# Designing a minibinder against a YkgJ family cysteine cluster protein

The target is a YkgJ family cysteine cluster protein from Ferruginibacter, possibly one domain of it.

Target sequence: MQTVITDRNFIKIQAEHKLDENDNFRYYLRKIDSDLLDEKVHALTKKITPQIDCTKCGACCKQLMINVTNEENVRVAKQLNLSADTFKEKYLEESLQGKMIMNTIPCHFLNDNKCTIYKDRFTECRAFPHLHENDFKRRLFGTLIHYSMCPIIYNVIEALKEEIGFIN

Starting minibinder, the first best design so far: GMSERIKKYAAIAREDDPDWPVFAVFVHQRVLQRKGGRPFDKDALARLLEAAKTDPGAMEALLAFIESL

The predicted pose of the binder on its target:
Amino acid sequence: MQTVITDRNFIKIQAEHKLDENDNFRYYLRKIDSDLLDEKVHALTKKITPQIDCTKCGACCKQLMINVTNEENVRVAKQLNLSADTFKEKYLEESLQGKMIMNTIPCHFLNDNKCTIYKDRFTECRAFPHLHENDFKRRLFGTLIHYSMCPIIYNVIEALKEEIGFIN
Amino acid sequence: GMSERIKKYAAIAREDDPDWPVFAVFVHQRVLQRKGGRPFDKDALARLLEAAKTDPGAMEALLAFIESL
């Protein structure tokens, strides 16, 4: 049975020490067949994710910039008894890429390490860290820039290094 | 630290055009983390990111902007 690491300070310190190692690992992974890599990442993600309680972690709500769709703006606004325009004015702004995003970090809906709208949370909050999705190889950079923050990413990446025999 | 990570990630992101927008998101994310709900000069951020894309020397100005928040 694989033991996961959830100590956020330990992960942050390891990420500092492993900046060059993880860049080397990114190059190594780019040479592996994409479908094979997805298969390995999906299996590790299915094994590791249930061992990490995101409702106790809170890392995404504390650190992540969250895209919000028009549909989600309308949906969440309605559940808060606000118009979509009022919700947008209060909670959203436009990113440099022209997408609507939550306008502050930590997220407005964070309370005591928990999301106050968890059942109705944004799609990006549900999907992050995207390790269950196809084409992991195309998302390597994006995954690794959050390695210091997300215990799921940390543990999947470290397990993957071992499974494929990566030696730095 | 964070400045070292940002420089490293910028260097990586310059290698591949699809990665620079991801780096830009990371930097904007860092700005929001430092500002919380306070306003900031988004046009300045956009200009600094554009300059830093092709000019590593512009990275110090970008880092100074982030530190000022």
């Amino acid at each position: 049975m694989q033991t996961v690491i959830t100590d956020r300070n330990f992960i942050k310190i390891q990420a500092e020490h492993k900046l060059d190692e993880n860049d080397n690992f990114r190059y190594y992974l780019r040479k592996i067949d994409s479908d094979l890599l997805d298969e390995k990442v999906h299996a590790l993600t299915k094994k590791i994710t249930p061992q990490i309680d995101c409702t106790k972690c809170g890392a995404c709500c504390k650190q992540l910039m969250i895209n919000v769709t028009n549909e989600e703006n309308v949906r969440v606004a309605k559940q808060l008894n606000l118009s979509a325009d009022t919700f947008k004015e209060k909670y959203l702004e436009e990113s440099l890429q022209g997408k609507m995003i939550m306008n502050t970090i930590p997220c407005h809906f964070l309370n005591d390490n928990k999301c106050t709208i968890y059942k109705d949370r944004f799609t990006e909050c549900r999907a992050f860290p995207h390790l269950h999705e196809n084409d992991f190889k195309r998302r390597l950079f994006g995954t690794l820039i959050h390695y210091s923050m997300c215990p799921i990413i940390y543990n999947v990446i470290e397990a993957l290094k071992e499974e494929i025999g990566f030696i730095n | 630290g964070m400045s070292e990570r940002i420089k490293k990630y910028a260097a990586i992101a310059r290698e591949d055009d699809p990665d620079w927008p991801v780096f830009a998101v990371f930097v904007h994310q860092r700005v929001l983390q430092r500002k919380g709900g306070r306003p900031f000069d988004k046009d300045a951020l956009a200009r600094l990111l554009e300059a830093a894309k092709t000019d590593p020397g512009a990275m110090e100005a970008l880092l100074a902007f982030i530190e000022s928040l």

All the structures and binding effects below are computed predictions; none has been measured.

## Helix 1 and the start of helix 2

Is the mutant with R5K on helix 1 and D19E at the start of helix 2 worth synthesizing if the goal is tighter binding? Probably not; predicted binding looks about unchanged, so R5 and D19 stay. R5 lies against target L19 and hydrogen-bonds to target S148, while K5 makes only slight contact with either. E19 still rests on target F141, as D19 did. Nearby, the salt bridge to target R26 passes from binder E15 to D16, and F23 loses its packing on F141. Both swaps preserve charge, which may be why so little changes overall.

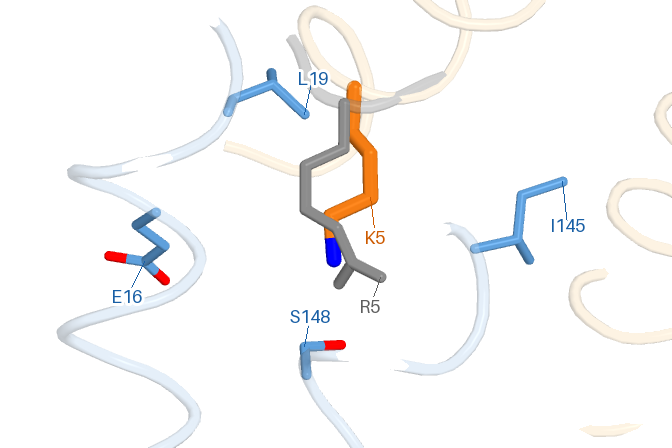
Close-up of R5K, with the old side chain in gray, the new one in orange and target residues, including L19 and S148, in blue. Dashes in these pictures mark polar contacts in a single prediction; the description keeps to bonds found in a majority of the models.

Would E4D and E15R, both on helix 1, compromise the binder's hold on the target? Unlikely; the predicted hold stays about the same, and neither swap is kept. Position 4 has no steady target contact before or after. E15 forms a salt bridge with target R26 and a hydrogen bond to Y27. R15 instead pairs with target D23, though it sits near the like charge of R26. Binder D16 and D19 now bridge to R26, and R5 to target E16, while K8 loses its contacts with D23. The new charge pairs plausibly offset the lost ones.

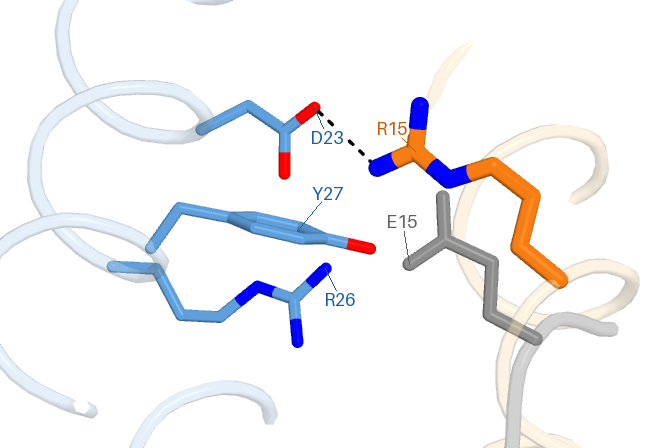
Close-up of E15R beside target residues D23, R26 and Y27.

## Helices 2 and 3 beside the target's strands

Tighter or looser binding after L32E on helix 2 and L45P on helix 3? Looser, by a wide predicted margin, so both leucines stay. L32 packs on target M65 and I105, and L45 on target L96. The mutant's placement on the target can't be predicted with confidence, so there are no new contacts to trust. A likely reason is that glutamate brings a charge to a greasy spot, but proline can also disrupt a helix, and this pair can't separate the two.

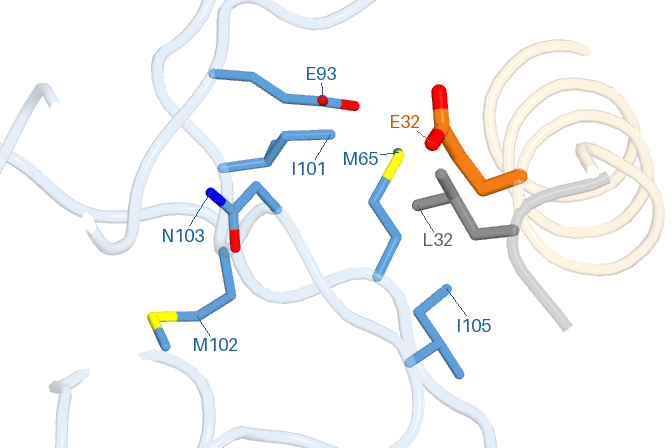
Close-up of L32E near target residues M65, I101 and I105.

Does combining D19F, L32E and L45Y weaken the interaction between binder and target? Yes, severely, by prediction, and the best design so far is unchanged. D19 packs on target F141, L32 on M65 and I105, and L45 on L96. Once again the model finds no reliable placement for the mutant. L32E is common to this mutant and the last, which makes it a suspect, but its partners differ and neither mutant tests it alone.

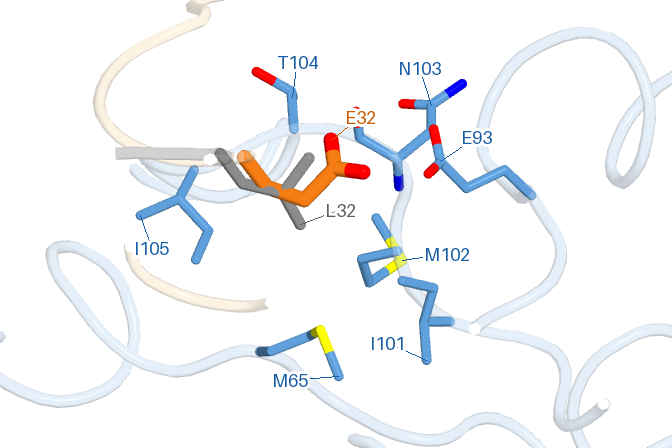
Close-up of L32E, with the mutant laid onto the earlier design's pose, near target residues M65, N103 and I105.

## Across helices 1 and 2

What is the net effect on binding when the best design so far takes Y9E on helix 1 and Q29N on helix 2? A large predicted net loss, so Y9 and Q29 stay. Y9 packs on target L19, F141 and I145; E9 keeps the last two but loses L19. The side chain of Q29 hydrogen-bonds to the backbone of target Q63 and M65 and to H146, and packs on Q63, L64 and M65. N29 keeps both backbone bonds but loses H146 and the packing on Q63. A charge among greasy residues and a shorter amide could each contribute.

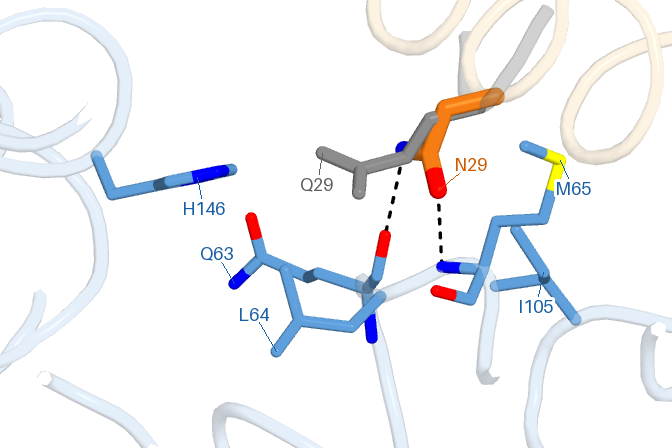
Close-up of Q29N near target residues Q63, M65 and H146.

Where does the mutant with R5Y and D19I stand relative to the best design so far? Far behind it in predicted binding, so R5 and D19 remain. Y5 gains broad packing on target L19, F141, L144 and I145, but gives up R5's hydrogen bond to S148. I19 still packs on F141. Meanwhile binder Y9 leaves target L19 and I145 for R26, and I12 loses its packing on D23, although H28 gains a hydrogen bond to the backbone of L96. Perhaps the bulky Y5 crowds its neighbor Y9; the extra packing at position 5 certainly doesn't rescue the design.

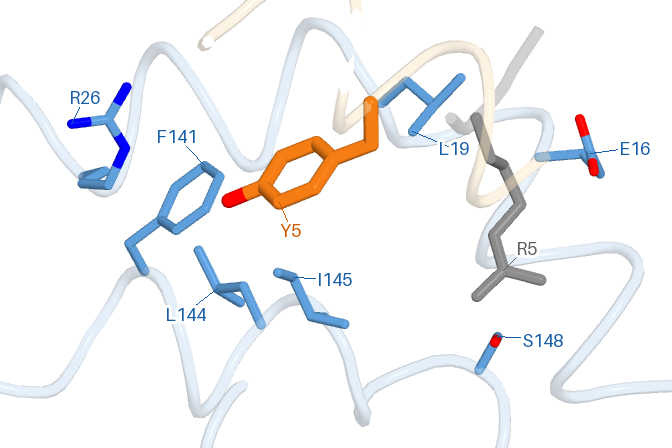
Close-up of R5Y near target residues L19, F141, I145 and S148.

## The loop and helix 3

Is the mutant with G36R, in the loop after helix 2, and L49F, on helix 3, worth making for tighter binding? Probably not; predicted binding is about level, and both swaps are dropped. The backbone of G36 hydrogen-bonds to target T104. R36 loses that bond and only grazes T104, I105 and P106. F49 packs on target L96, which L49 just touches. Binder P21 and A24 gain packing on Q97, and A24 also on L96, while K42 lets go of L96. Gains and losses may simply cancel.

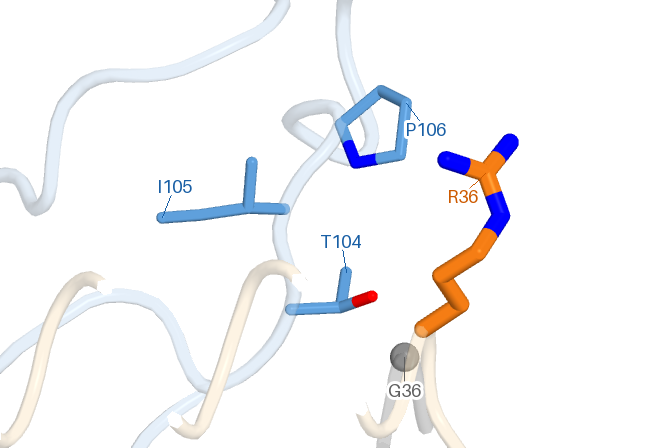
Close-up of G36R near target residues T104, I105 and P106.

Would A13G on helix 1, F23L on helix 2 and A46I on helix 3 together compromise the hold on the target? Yes, heavily, according to the prediction, so none is kept. A13 and F23 both pack on target F141; G13 has no steady contact and L23 only a faint one. I46 does gain packing on L96. Elsewhere, R5 loses its bond to S148, K8 its salt bridge with D23, and Y9 its packing on target L19, outweighing new contacts from D19 to R26 and H28 to the L96 backbone. Less greasy surface against F141 is a reasonable explanation, though the three swaps can't be separated.

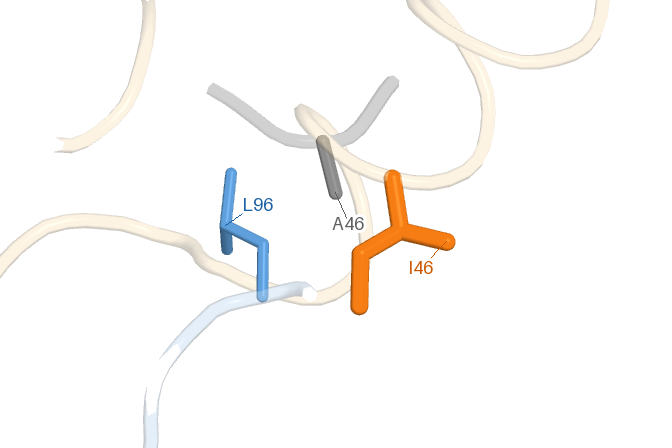
Close-up of A46I near target residue L96.

## The middle of the interface

Tighter or looser binding after D19L and L32M, both on helix 2? Tighter, by prediction, and this mutant becomes the best design so far, carrying both swaps forward. Binder L19 packs on target F141, as D19 did. M32 reaches further than L32: it keeps M65 and I105 and adds I101 and N103. V25 gains packing on Q97, and H28 a hydrogen bond to the backbone of L96. The price is K8's contacts with D23 and E15's salt bridge with R26. Methionine's long, greasy side chain suits this pocket of contacts, but the gain belongs to the pair.

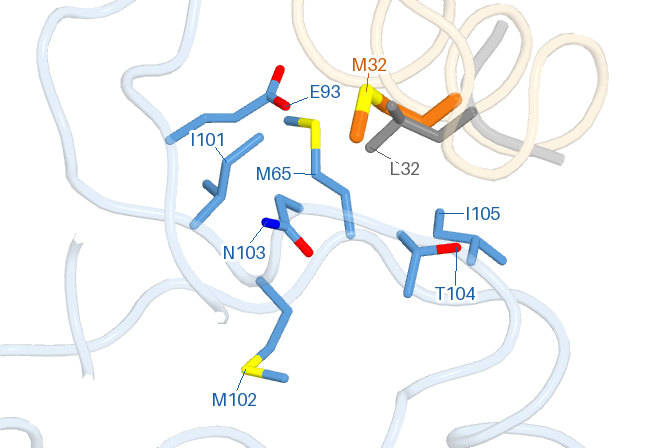
Close-up of L32M near target residues M65, I101, N103 and I105.

Does Y9F on helix 1 with V25A on helix 2 weaken the interaction? No, it is predicted to be essentially unaffected, so Y9 and V25 stay. F9 packs on the same target residues as Y9: L19, F141 and I145. A25 only brushes M65 and Q97, where V25 packs on Q97. K8 recovers its salt bridge with D23, and F23 its packing on F141. Tyrosine's hydroxyl makes no recorded contact here, so losing it may cost little.

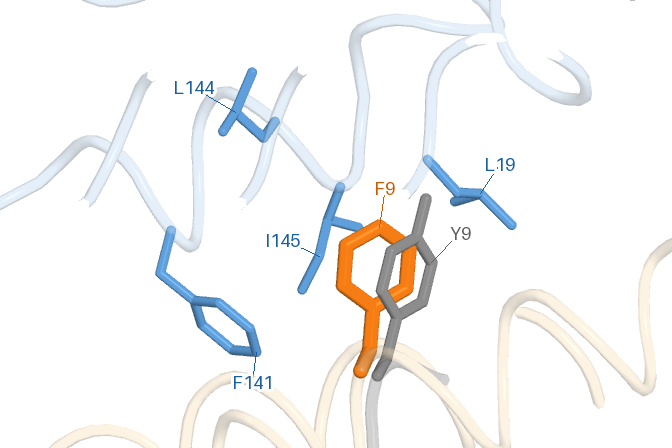
Close-up of Y9F near target residues L19, F141 and I145.

What is the net effect of I12Y on helix 1 and A24H on helix 2? A large net loss in predicted binding, so I12 and A24 remain. I12 packs on target D23 and F141, while A24 lightly touches Q97. The mutant has no trustworthy placement, leaving its contacts unknown. Both new side chains are larger and may not fit, but the model can't show which one matters.

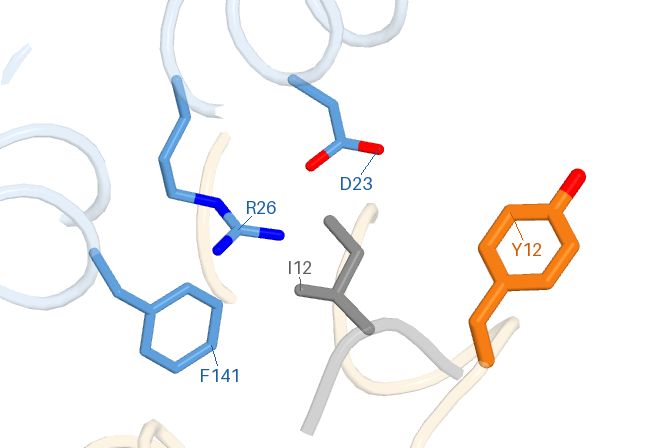
Close-up of I12Y, with the mutant laid onto the earlier design's pose, near target residues D23, R26 and F141.

## From helix 4 back to helix 2

Where does the mutant with G57A, A58S and I66V, all on helix 4, stand? About level with the best design so far in predicted binding, so the original residues stay. None of the three positions steadily touches the target before or after. The one new contact is elsewhere, with M32 now packing on target E93. Small swaps away from the interface would be expected to change little.

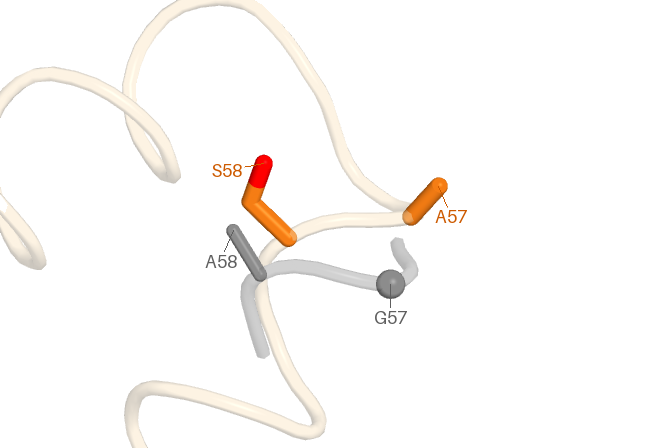
Close-up of G57A and A58S, with no target residue close enough to be drawn.

Is the mutant with F23R and V25R on helix 2 and L49K on helix 3 worth synthesizing? No, it is predicted to bind much worse, and all three swaps are dropped. F23 touches target F141 lightly, V25 packs on Q97, and L49 just reaches L96. With the arginines and lysine in place, the model no longer settles on a dependable pose. Adding three positive charges where greasy side chains sat is a likely problem, though not one that can be pinned on a single position.

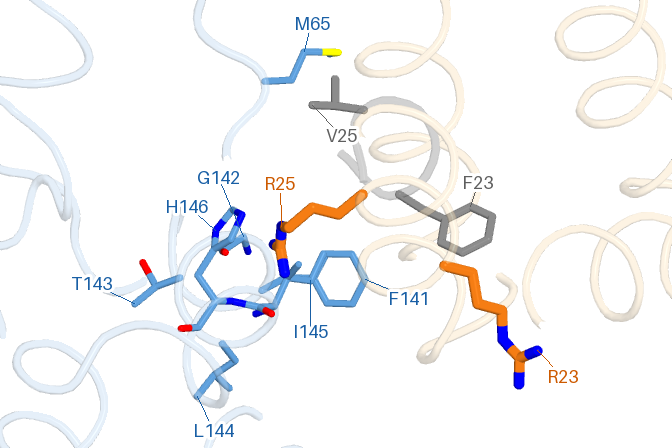
Close-up of V25R and F23R, with the mutant laid onto the earlier design's pose, near target residues M65, F141 and I145.

Would Y9F, V22T and M32R compromise the hold? Yes, badly, by prediction, so Y9, V22 and M32 stay. R32 looks attractive at first: it forms a salt bridge with target E93, hydrogen-bonds to the backbone of N103 and packs on I105. Yet it loses M32's packing on M65 and I101. T22 still packs on F141, and F9 keeps F141 and I145 but not L19. H28 and K42 also gain contacts with E93, while R5 loses its bond to the I145 backbone, V25 its packing on Q97, and Q29 its bond to H146. The new polar contacts apparently don't repay the lost ones.

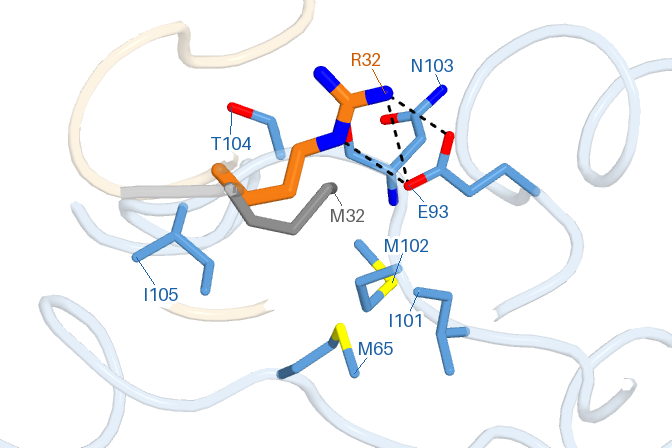
Close-up of M32R near target residues M65, E93, I101, N103 and I105.

Tighter or looser after A13V on helix 1 and H28F on helix 2? Much looser, the model predicts, so A13 and H28 stay. V13 still packs on target F141. F28 keeps H28's packing on M65, S95 and L96 and adds I101, but loses the hydrogen bond to the backbone of L96. G1's backbone bond to E16, Y9's packing on target L19 and V25's on Q97 also go, against small gains by Q29 and M32. Phenylalanine's side chain can't replace histidine's hydrogen bond, which may be part of the cost.

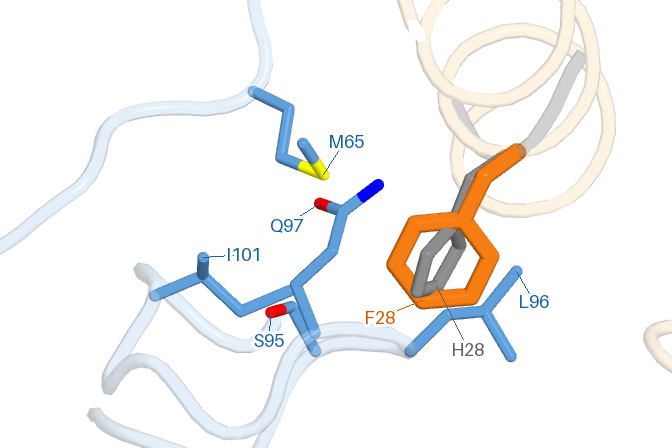
Close-up of H28F near target residues M65, S95, L96 and I101.

## Helix 1 and the loop that follows

Does the combination of Y9F and A13G on helix 1 with P18E in the following loop weaken the interaction? No, it is predicted to tighten, and all three swaps carry forward in the new best design so far. F9 keeps Y9's packing on target L19, F141 and I145. G13 barely meets F141, where A13 packed. E18 creates a salt bridge with target R138, where P18 had no steady contact. K8 regains its bridge to D23 and I12 packs on R26, although E15 comes near the like charge of D23 and G1 loses its bond to E16. The new charge pair is a plausible source of the gain, but no mutant isolates it.

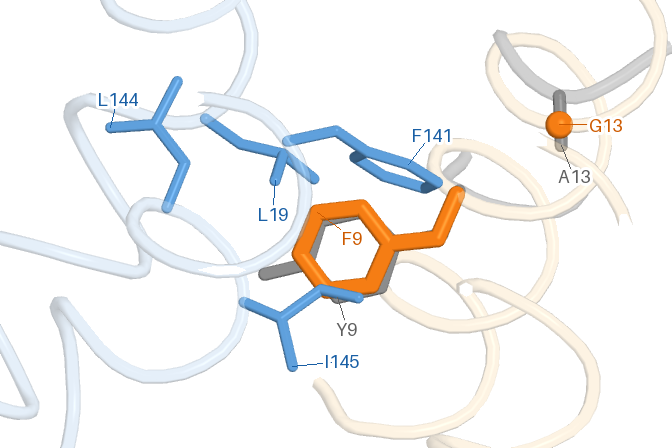
Close-up of Y9F and A13G near target residues L19, F141 and I145.

What is the net effect of R5S on helix 1 and L49F on helix 3? A net loss in predicted binding, so R5 and L49 stay. R5 packs on target L19 and hydrogen-bonds to S148 and the backbone of I145; S5 keeps only the packing. F49 gains packing on L96, but K42 loses its own. V25 moves from Q97 to I145, and M32 adds T104. Serine's short, uncharged side chain probably can't replace arginine's reach.

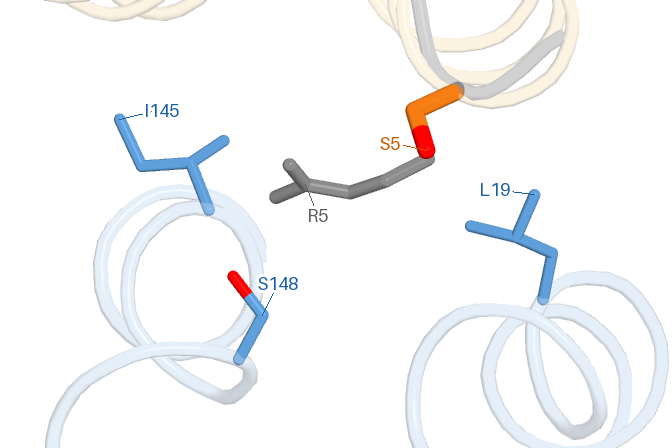
Close-up of R5S near target residues L19, I145 and S148.

## The assembled interface

The overall best is therefore the design with Y9F, A13G, P18E, D19L and L32M, predicted to bind far better than the starting minibinder.

Final sequence: GMSERIKKFAAIGREDDELWPVFAVFVHQRVMQRKGGRPFDKDALARLLEAAKTDPGAMEALLAFIESL

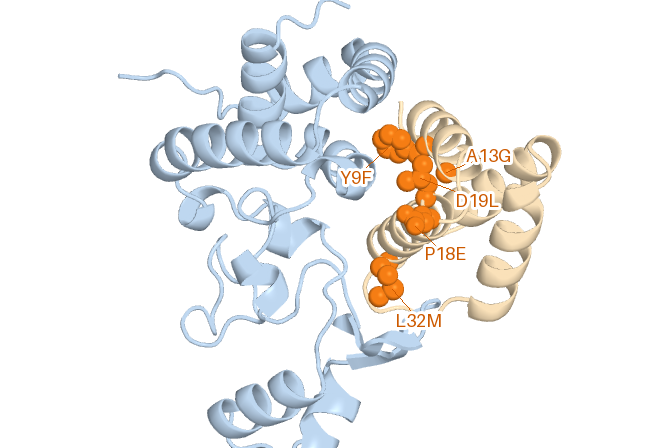
The whole final complex, with the target in pale blue, the binder in pale orange and the side chains that differ from the start as orange spheres.

## What this target wants from a binder

The predictions favor a greasy face on helices 1 and 2 against target L19, F141 and I145. Position 9 suits an aromatic side chain, with F9 and Y9 both workable, while E9 appears only in a much weaker pair. I12, V22, F23 and F26 complete this face. At position 19, leucine belongs to a winning pair, but isoleucine and phenylalanine occur in losing mutants, so greasiness alone is no guarantee. Position 13 remains unclear, since glycine appears in both a winner and a loser.

Beside M65, I101, N103 and I105, position 32 favors a long, uncharged, greasy side chain such as methionine. Both charged replacements sit in much weaker mutants, even where arginine finds new polar partners. L45 offers greasy contact with L96.

Around that core, polar side chains need matching partners. R5 serves S148 and the I145 backbone, H28 the L96 backbone, Q29 the M65 backbone and H146, Q33 the Q63 backbone, and K42 the E94 backbone. K8 faces D20 and D23, E15 faces R26 and R30, and E18 faces R138.

The predictions advise against placing charge in the greasy core, adding bulk at position 5 or 12, or trading a polar anchor for packing alone. Most of these lessons come from swaps made together, so single swaps would be the natural way to test them.